User: The target is a cupin domain-containing protein from Sporosarcina.

Target sequence: MIKRVKETSCLENLHQGCGRVHIQKNLTEEDQVEGLALFATVIVEPHASIGYHLHTKDAEAYYILRGEGIFLNHLEERVPVKAGDLCLITKGQSHGLENPHDMEIELIAIVY

Starting nanobody, numbered sequentially: EVQLVESGGGLVQAGGSLRLSCVASGINIEDYEFAWYRQPPGNERDWVATIDPEKPKYADSVKGRFTVSRDNAKNTLYLQMNSLEPEDTATYYCWDDTRFIWGQGTLVTVSS

Structure prediction before any mutation:
């Protein structure tokens, strides 16, 4: 099966962050794929953010496709990230992502 | 499969109150973060409030008028809306902040 052309949802204040984030779900419940809670393409607008938030029962990875940003890790440290980087947290950890720049960050988000 | 179903919307006069419900299935709401968003006619979806395992958070525009709560035994999230204003007119959506799942929405119309 090939999936093409995905609807984009736009949200403000994702996880009480700033600005707008665009979400395309690459897999949906109808696809009957087990083992993942989320597989989405996420675009963080210039000067927007995904707010710092806790994962109690799952893990999440952001794989950066393009752009540069600041990853807030489980110790609340601000870590520069760029295309090709994988930002991972595991159960019981928090994370966030900030885009302080004038161009978008595009990333793949996977929750499992 | 995870599903979210909103109810409780309707027509109300300014100054009135409504309580919205979001019944979740396929997931235990106690363990995860959920949010309420609203979409005014002709606009994008705006964040209203978040309920996570610890404490609720609110958009400035609704703070003091809206309250979120949960009933873990019924697996249901609530949005209590008081002192409603015409600017609160929107379709209200329940949102899973982990799996990026929307409910179908419930329309609230506030008349002057």
């Amino acid at each position: 099966m090939i999936k093409r052309v995905k609807e984009t949802s736009c949200l403000e204040n994702l996880h009480q962050g700033c600005g707008r984030v665009h979400i395309q779900k690459n897999l949906t419940e109808e696809d009957q794929v087990e083992g993942l809670a989320l597989f989405a393409t996420v675009i963080v607008e210039p000067h927007a953010s995904i707010g710092y938030h806790l994962h109690t029962k799952d893990a999440e990875a952001y794989y950066i496709l393009r752009g540069e940003g600041i990853f807030l890790n489980h110790l609340e440290e601000r870590v520069p990230v760029k295309a090709g980087d994988l930002c991972l947290i595991t159960k019981g950890q928090s994370h966030g992502l900030e885009n302080p720049h004038d161009m978008e960050i595009e990333l793949i988000a996977i929750v499992y | 499969e995870v599903q979210l179903v909103e109810s409780g919307g309707g027509l109300v006069q300014a100054g009135g109150s409504l309580r919205l419900s979001c019944v979740a299935s396929g997931i235990n709401i106690e363990d995860y973060e959920f949010a309420w968003y609203r979409q005014p006619p002709g606009n994008e979806r705006d964040w209203v409030a978040t309920i996570d395992p610890e404490k609720p958070k609110y958009a400035d525009s609704v703070k003091g008028r809206f309250t979120v709560s949960r009933d873990n035994a019924k697996n249901t999230l609530y949005l209590q809306m008081n002192s409603l204003e015409p600017e609160d007119t929107a379709t209200y959506y329940c949102w899973d902040d982990t799996r990026f799942i929307w409910g179908q929405g419930t329309l609230v119309t506030v008349s002057s």

Model: All structures and binding changes here are computed predictions, not observations.

User: Does tyrosine in place of the binder's Arg99 sacrifice binding strength?

Model: Yes, predicted strength falls sharply. This CDR3 arginine rests on the target's Ala37 and hydrogen-bonds through its backbone to Lys25. The variant has no reliable placement on the target; perhaps a rigid ring fits poorly where a flexible, charged chain lies.

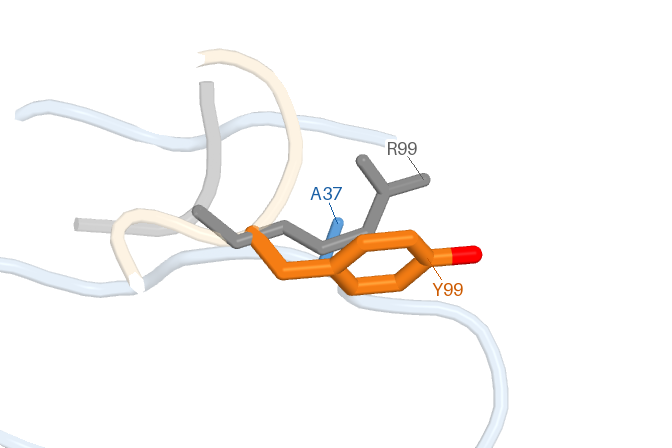
Tyrosine (orange) in place of Arg99 (gray), near the target's Ala37 (blue). The close-ups each come from a single predicted structure, whose polar contacts are dashed; the text goes by what most predictions agree on, which may be fewer bonds.

User: Would proline in place of Tyr32, with asparagine in place of Asp97, disrupt binding?

Model: Yes, severely, in the prediction. Tyr32 in CDR1 leans on the target's Lys57, while Asp97 in CDR3 touches its His15 and makes a backbone hydrogen bond there. The new complex is too uncertain to interpret, so either proline's rigidity or the lost charge could be responsible.

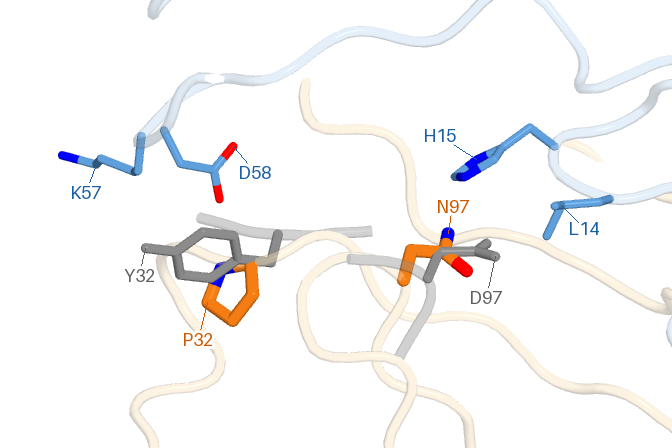
Pro32 and Asn97, with the target's Leu14, His15, Lys57 and Asp58.

User: Claim: the variant with methionine in place of Thr98 and the best design so far bind about equally. True or false?

Model: False; it is predicted to bind far worse. Thr98 in CDR3 only grazes the target's Leu38, Asp58 and Val111. No dependable arrangement emerges with methionine, which may be too long for this space.

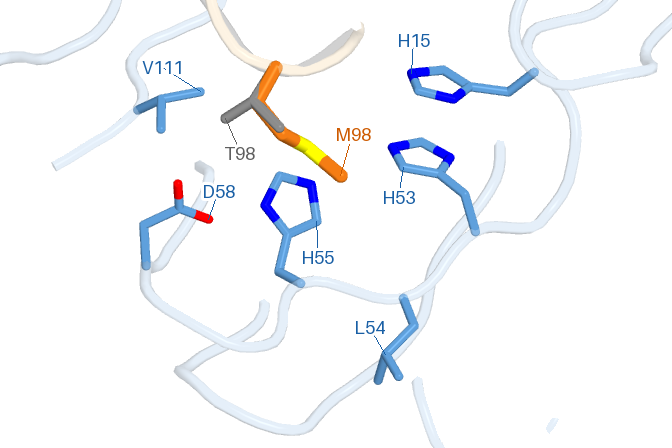
Met98, with the target's His53, His55, Asp58 and Val111.

User: Do arginine in place of the binder's Lys57, asparagine in place of Asp97 and arginine in place of Phe100 cost binding strength?

Model: Yes, a great deal, as modelled, and the docking becomes uncertain. Lys57 in CDR2 lies against the target's Gln16. Phe100 in CDR3 covers its Leu14, Ile23, Lys25 and Leu38, a largely greasy patch that probably resists a charge, although Asp97 changes too.

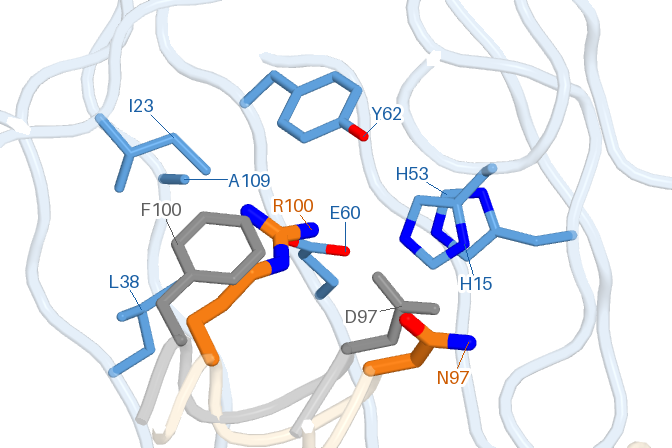
Arg100 and Asn97, with the target's His15, Ile23 and Leu38.

User: Would arginine in place of Trp95, leucine in place of Asp97 and glutamate in place of Phe100 disrupt binding?

Model: Yes, predicted binding is badly disrupted, with no trustworthy pose. Trp95 in CDR3 sits on the target's Leu11 and Ile23, beside Phe100. Swapping both hydrophobic rings for charges plausibly spoils that packing, but the replacement at 97 may contribute.

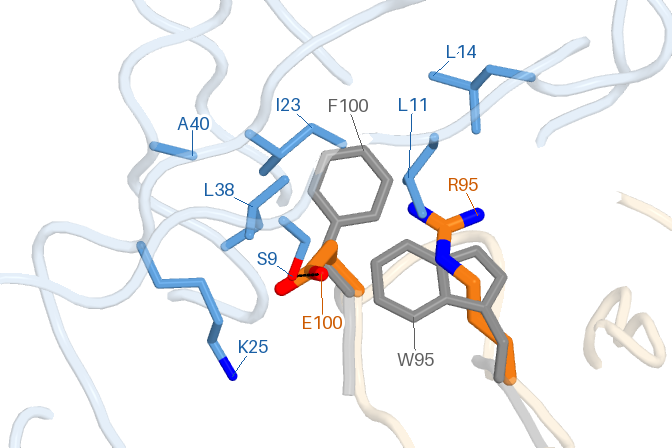
Arg95 and Glu100, with the target's Leu11, Leu14, Ile23 and Leu38.

User: Claim: valine in place of Ile29, with aspartate in place of Glu33, leaves binding about equal. True or false?

Model: False; modelled binding is worse. Both sit in CDR1, and position 29 makes no lasting contact either way. Glu33 hydrogen-bonds to the target's His15, whereas the shorter aspartate here only brushes its Leu54 and Thr56. Binder Asp97 gains a bond to His15, but Asp31 loses one to the target's Thr56.

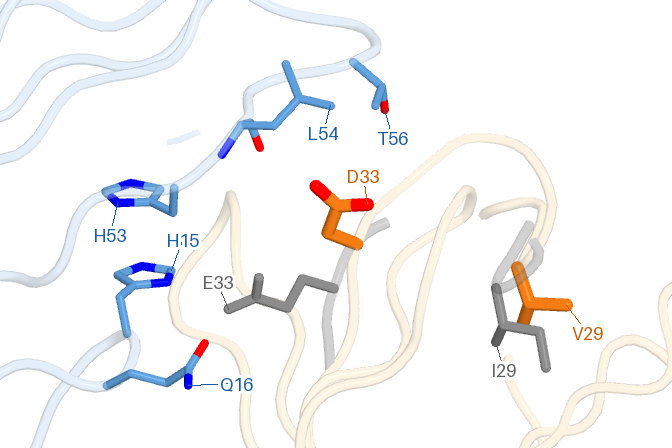
Val29 and Asp33, with the target's His15, Leu54 and Thr56.

User: Do glutamate in place of Asp31 and tyrosine in place of Trp95 sacrifice strength?

Model: Yes, the computed loss is large, and the variant cannot be placed with confidence. Asp31 in CDR1 forms a salt bridge with the target's Lys57 and a backbone bond to its Thr56. A longer acid might misalign these, or tyrosine's hydroxyl might suit the target's Leu11 and Ile23 poorly.

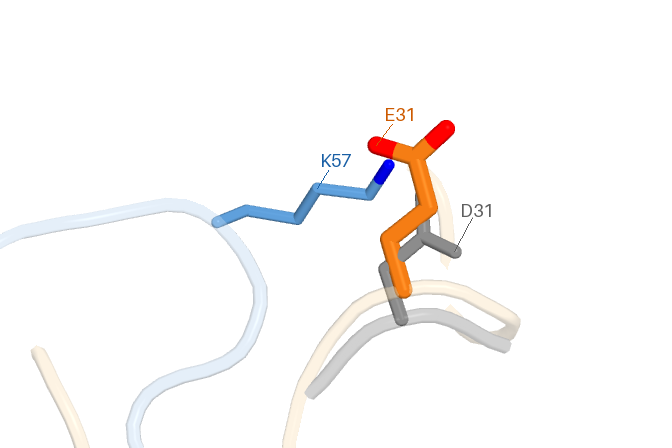
Glu31, with the target's Lys57.

User: Would methionine in place of both Tyr32 and the binder's Lys57 disrupt binding?

Model: Yes, it is expected to weaken. Met32 still touches the target's Lys57, and Met57 its Gln16. However, binder Asp31 loses its salt bridge, which new backbone bonds from Val2 and Glu30 apparently do not offset.

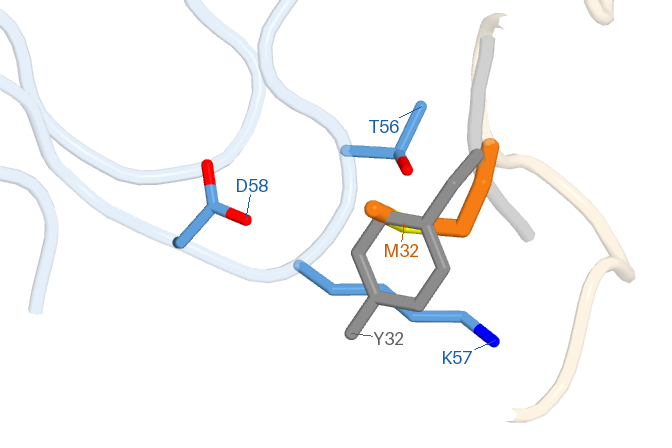
Met32, with the target's Thr56, Lys57 and Asp58.

User: Claim: glycine in place of Lys55 leaves binding about equal. True or false?

Model: False; the variant is predicted to bind better and becomes the best design so far. Neither residue at this CDR2 position has a stable target contact, so contacts do not explain the gain. Glycine may let the loop bend more comfortably.

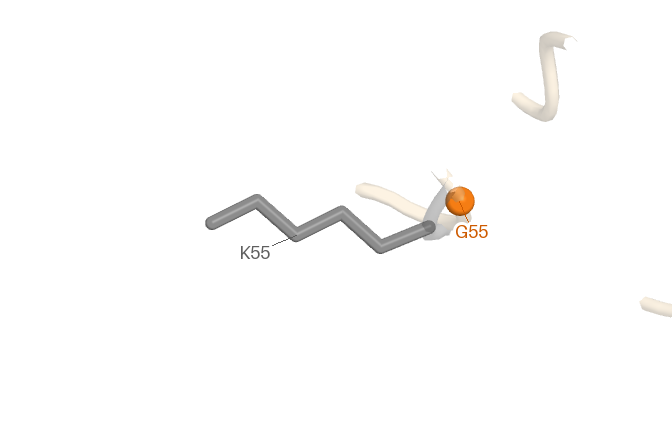
Gly55, with no target residue close enough to draw.

User: Do isoleucine in place of Asp97 and tyrosine in place of Phe100 sacrifice strength?

Model: Yes, heavily, according to the model. Ile97 still touches the target's His15 but loses the hydrogen bond. Tyr100 keeps the backbone bond to the target's Lys25 and trades Leu14 for Leu11, while binder Trp95 loses contact with Ile23. Either the missing bond or the disturbed packing could matter.

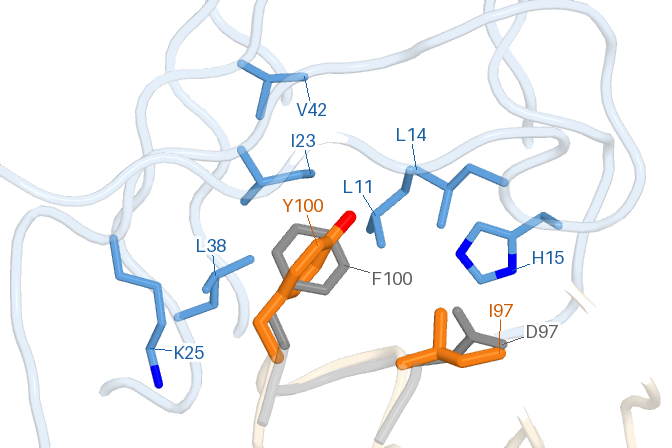
Ile97 and Tyr100, with the target's Leu11, His15, Ile23 and Lys25.

User: Would aspartate in place of Asn28, glycine in place of Asp52 and threonine in place of Pro56 disrupt binding?

Model: No, they enhance predicted binding, and all three join Gly55. None of these positions, 28 in CDR1 and the others in CDR2, holds the target before or after. Binder Pro53 newly meets the target's Thr56, suggesting that a more pliable CDR2 settles closer.

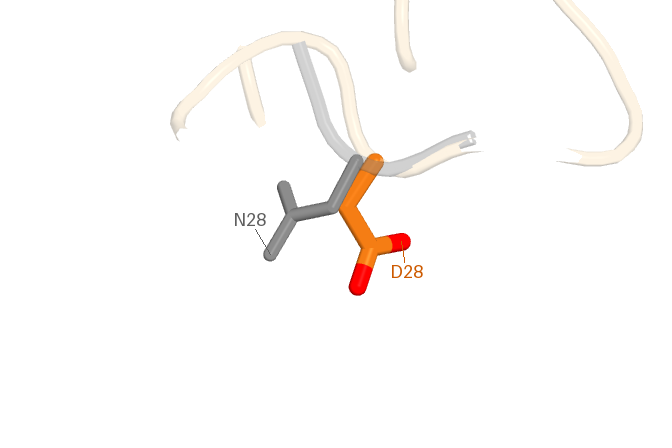
Asp28, with no target residue within drawing range.

User: Claim: aspartate in place of Glu33, with phenylalanine in place of Glu54, leaves binding about equal. True or false?

Model: False; computed binding improves, and both are kept. In CDR2, Glu54 touches the target's Leu54, while phenylalanine lies against its Tyr52 and His53, plausible partners for a ring. Asp33 this time both bonds to and presses on the target's His15, so its effect seems to depend on its surroundings. Binder Asp28 also gains a salt bridge to the target's Lys57.

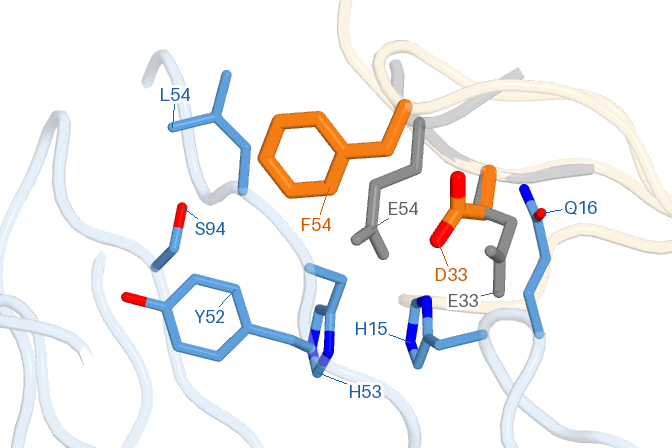
Phe54 and Asp33, with the old binder overlaid on the new pose, near the target's His15, Tyr52 and His53.

User: Do leucine in place of Trp95 and valine in place of Phe100 sacrifice strength?

Model: No, predicted strength improves, and both carry forward. Leu95 keeps the target's Leu11 but gives up Ile23. Val100 releases Leu14, Leu38 and Ala40 while retaining Leu11, Ile23 and the backbone bond to Lys25. Smaller hydrophobic residues may seat the binder better: its Arg99 regains a backbone bond to Lys25, and its Pro53 and Phe54 reach the target's Leu54 and Ser94, respectively.

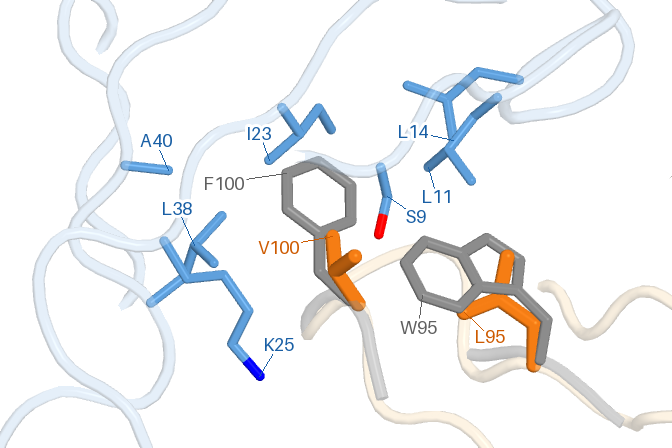
Leu95 and Val100, with the target's Leu11, Ile23, Lys25 and Leu38.

User: Would leucine in place of Gly55 and methionine in place of Asp97 disrupt binding?

Model: Yes, the modelled drop is steep. By now Gly55's backbone bonds to the target's Gln16, and Asp97 bonds to the backbone of His15. Leucine and methionine keep touching those residues but lose both bonds, suggesting that greasy contact is a poor substitute.

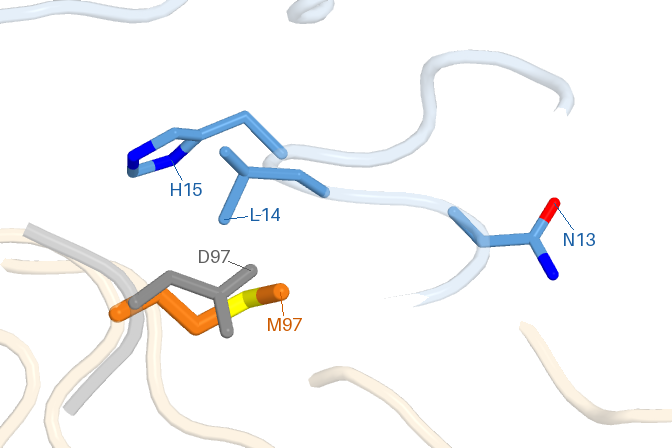
Met97, with the target's Asn13, Leu14 and His15.

User: Claim: glutamine in place of Gly52 leaves binding about equal. True or false?

Model: False; predicted binding is worse. Glycine scarcely reaches the target's Gln16, while glutamine hydrogen-bonds to it and to the His15 backbone. Yet binder Pro53 and Phe54 lose the target's Leu54 and Tyr52, and Tyr32 loses a backbone partner in its Lys57. The added side chain probably displaces more useful contacts.

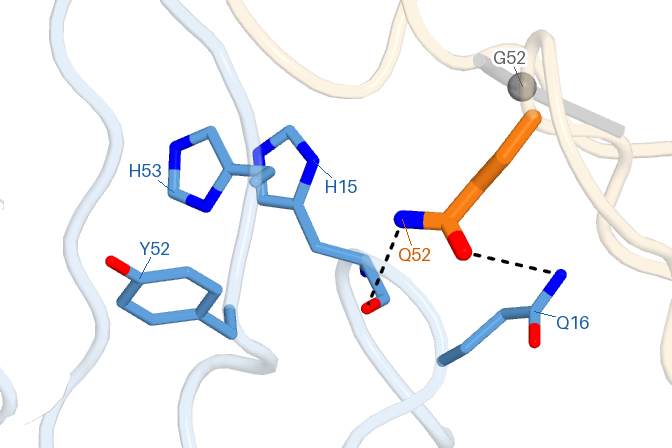
Gln52, with the target's His15, Gln16, Tyr52 and His53.

User: Do tryptophan in place of Tyr32 and phenylalanine in place of Asp97 sacrifice strength?

Model: Yes, much of it, in the calculation. Tyr32 now hydrogen-bonds to the target's Asp58 and Lys57 backbone; tryptophan only rests against these and His55. Phe97 touches the target's Leu14 and His15 without aspartate's bond. Both sites appear to need polar partners, though their effects cannot be separated.

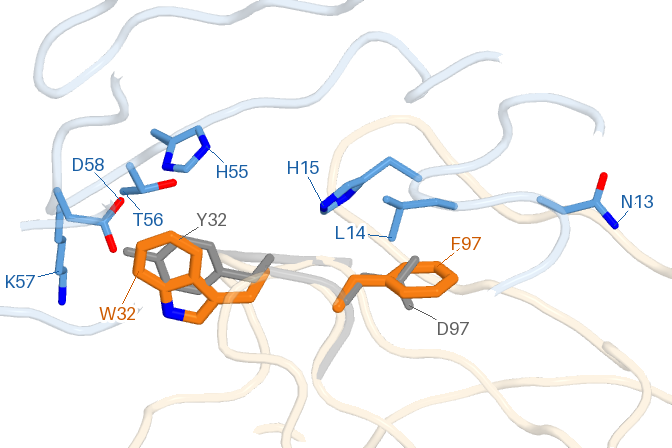
Trp32 and Phe97, with the target's His15, His55, Lys57 and Asp58.

User: Would tryptophan in place of Phe54 and serine in place of the binder's Lys57 disrupt binding?

Model: No, predicted binding looks about the same, and neither is adopted. Tryptophan keeps the target's Tyr52, His53 and Leu54, losing Ser94. Serine gives up lysine's bond to the target's Gly17 backbone and hardly reaches Gln16. Both positions may be tolerant, unless the effects cancel.

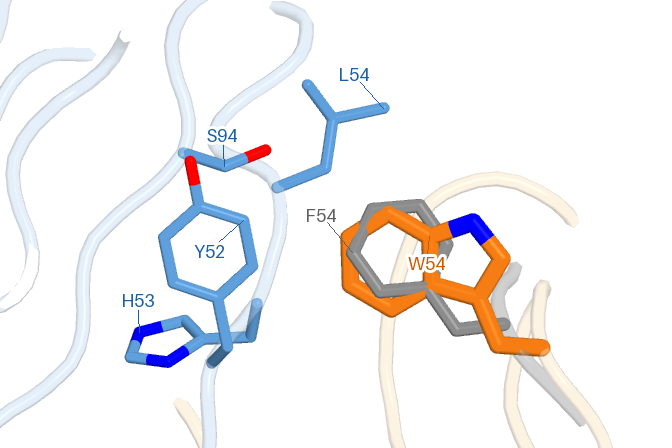
Trp54, with the target's Tyr52, His53, Leu54 and Ser94.

User: Claim: asparagine in place of Tyr32, glutamate in place of Val100 and glutamine in place of Ile101 leave binding about equal. True or false?

Model: False; the variant is expected to bind worse. Asn32 loses tyrosine's contacts, and neighboring Asp31 loses its salt bridge and backbone bond. Glu100 keeps the backbone bond to the target's Lys25 and adds a bond to Ser9, but leaves Leu11. Position 101 in CDR3 stays marginal. The weakened CDR1 grip and lost hydrophobic contact could both contribute.

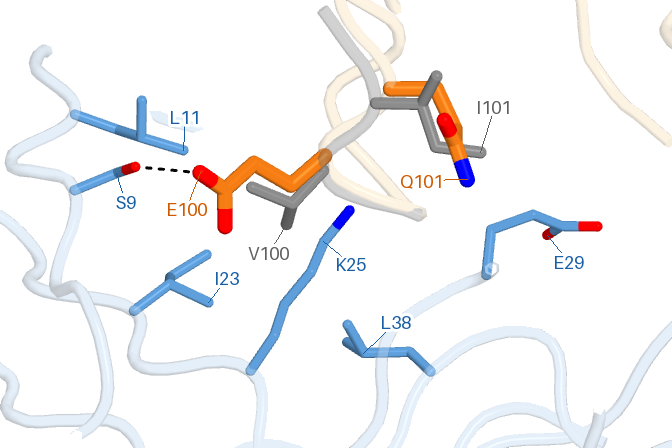
Glu100 and Gln101, with the target's Ser9, Leu11, Ile23 and Lys25.

User: Which design is best overall, and what does this target want?

Model: The best carries Asp28, Asp33, Gly52, Phe54, Gly55, Thr56, Leu95 and Val100. It is predicted to bind far better than the start, with a confidently modelled interface.

Final sequence: EVQLVESGGGLVQAGGSLRLSCVASGIDIEDYDFAWYRQPPGNERDWVATIGPFGTKYADSVKGRFTVSRDNAKNTLYLQMNSLEPEDTATYYCLDDTRVIWGQGTLVTVSS

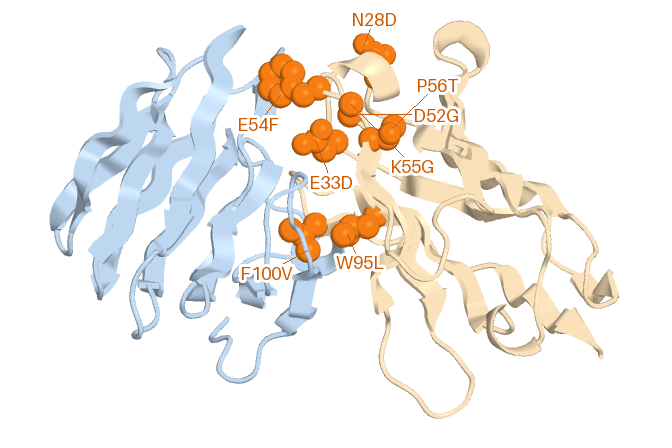
The final complex, with the target pale blue, the binder pale orange and changed side chains as orange spheres.

The predictions favor compact hydrophobic residues at binder positions 95 and 100, facing the target's Leu11 and Ile23, and an aromatic at 54 against its Tyr52 and His53. They favor acids at 28 and 31 for the target's Lys57, Tyr32 to bond with its Asp58, and aspartates at 33 and 97 around its His15. Binder positions 99 and 100 hold the target's Lys25 through backbone bonds, and glycines at 52 and 55 seem to let CDR2 fit closely.

They disfavor tyrosine at 99, methionine at 98 and glutamine at 52, each tested alone. Charges at 95 or 100 and any replacement of Tyr32 or Asp97 also fare poorly, though always alongside other changes. Here, preserving the polar anchors and a close fit appears to matter more than adding contacts.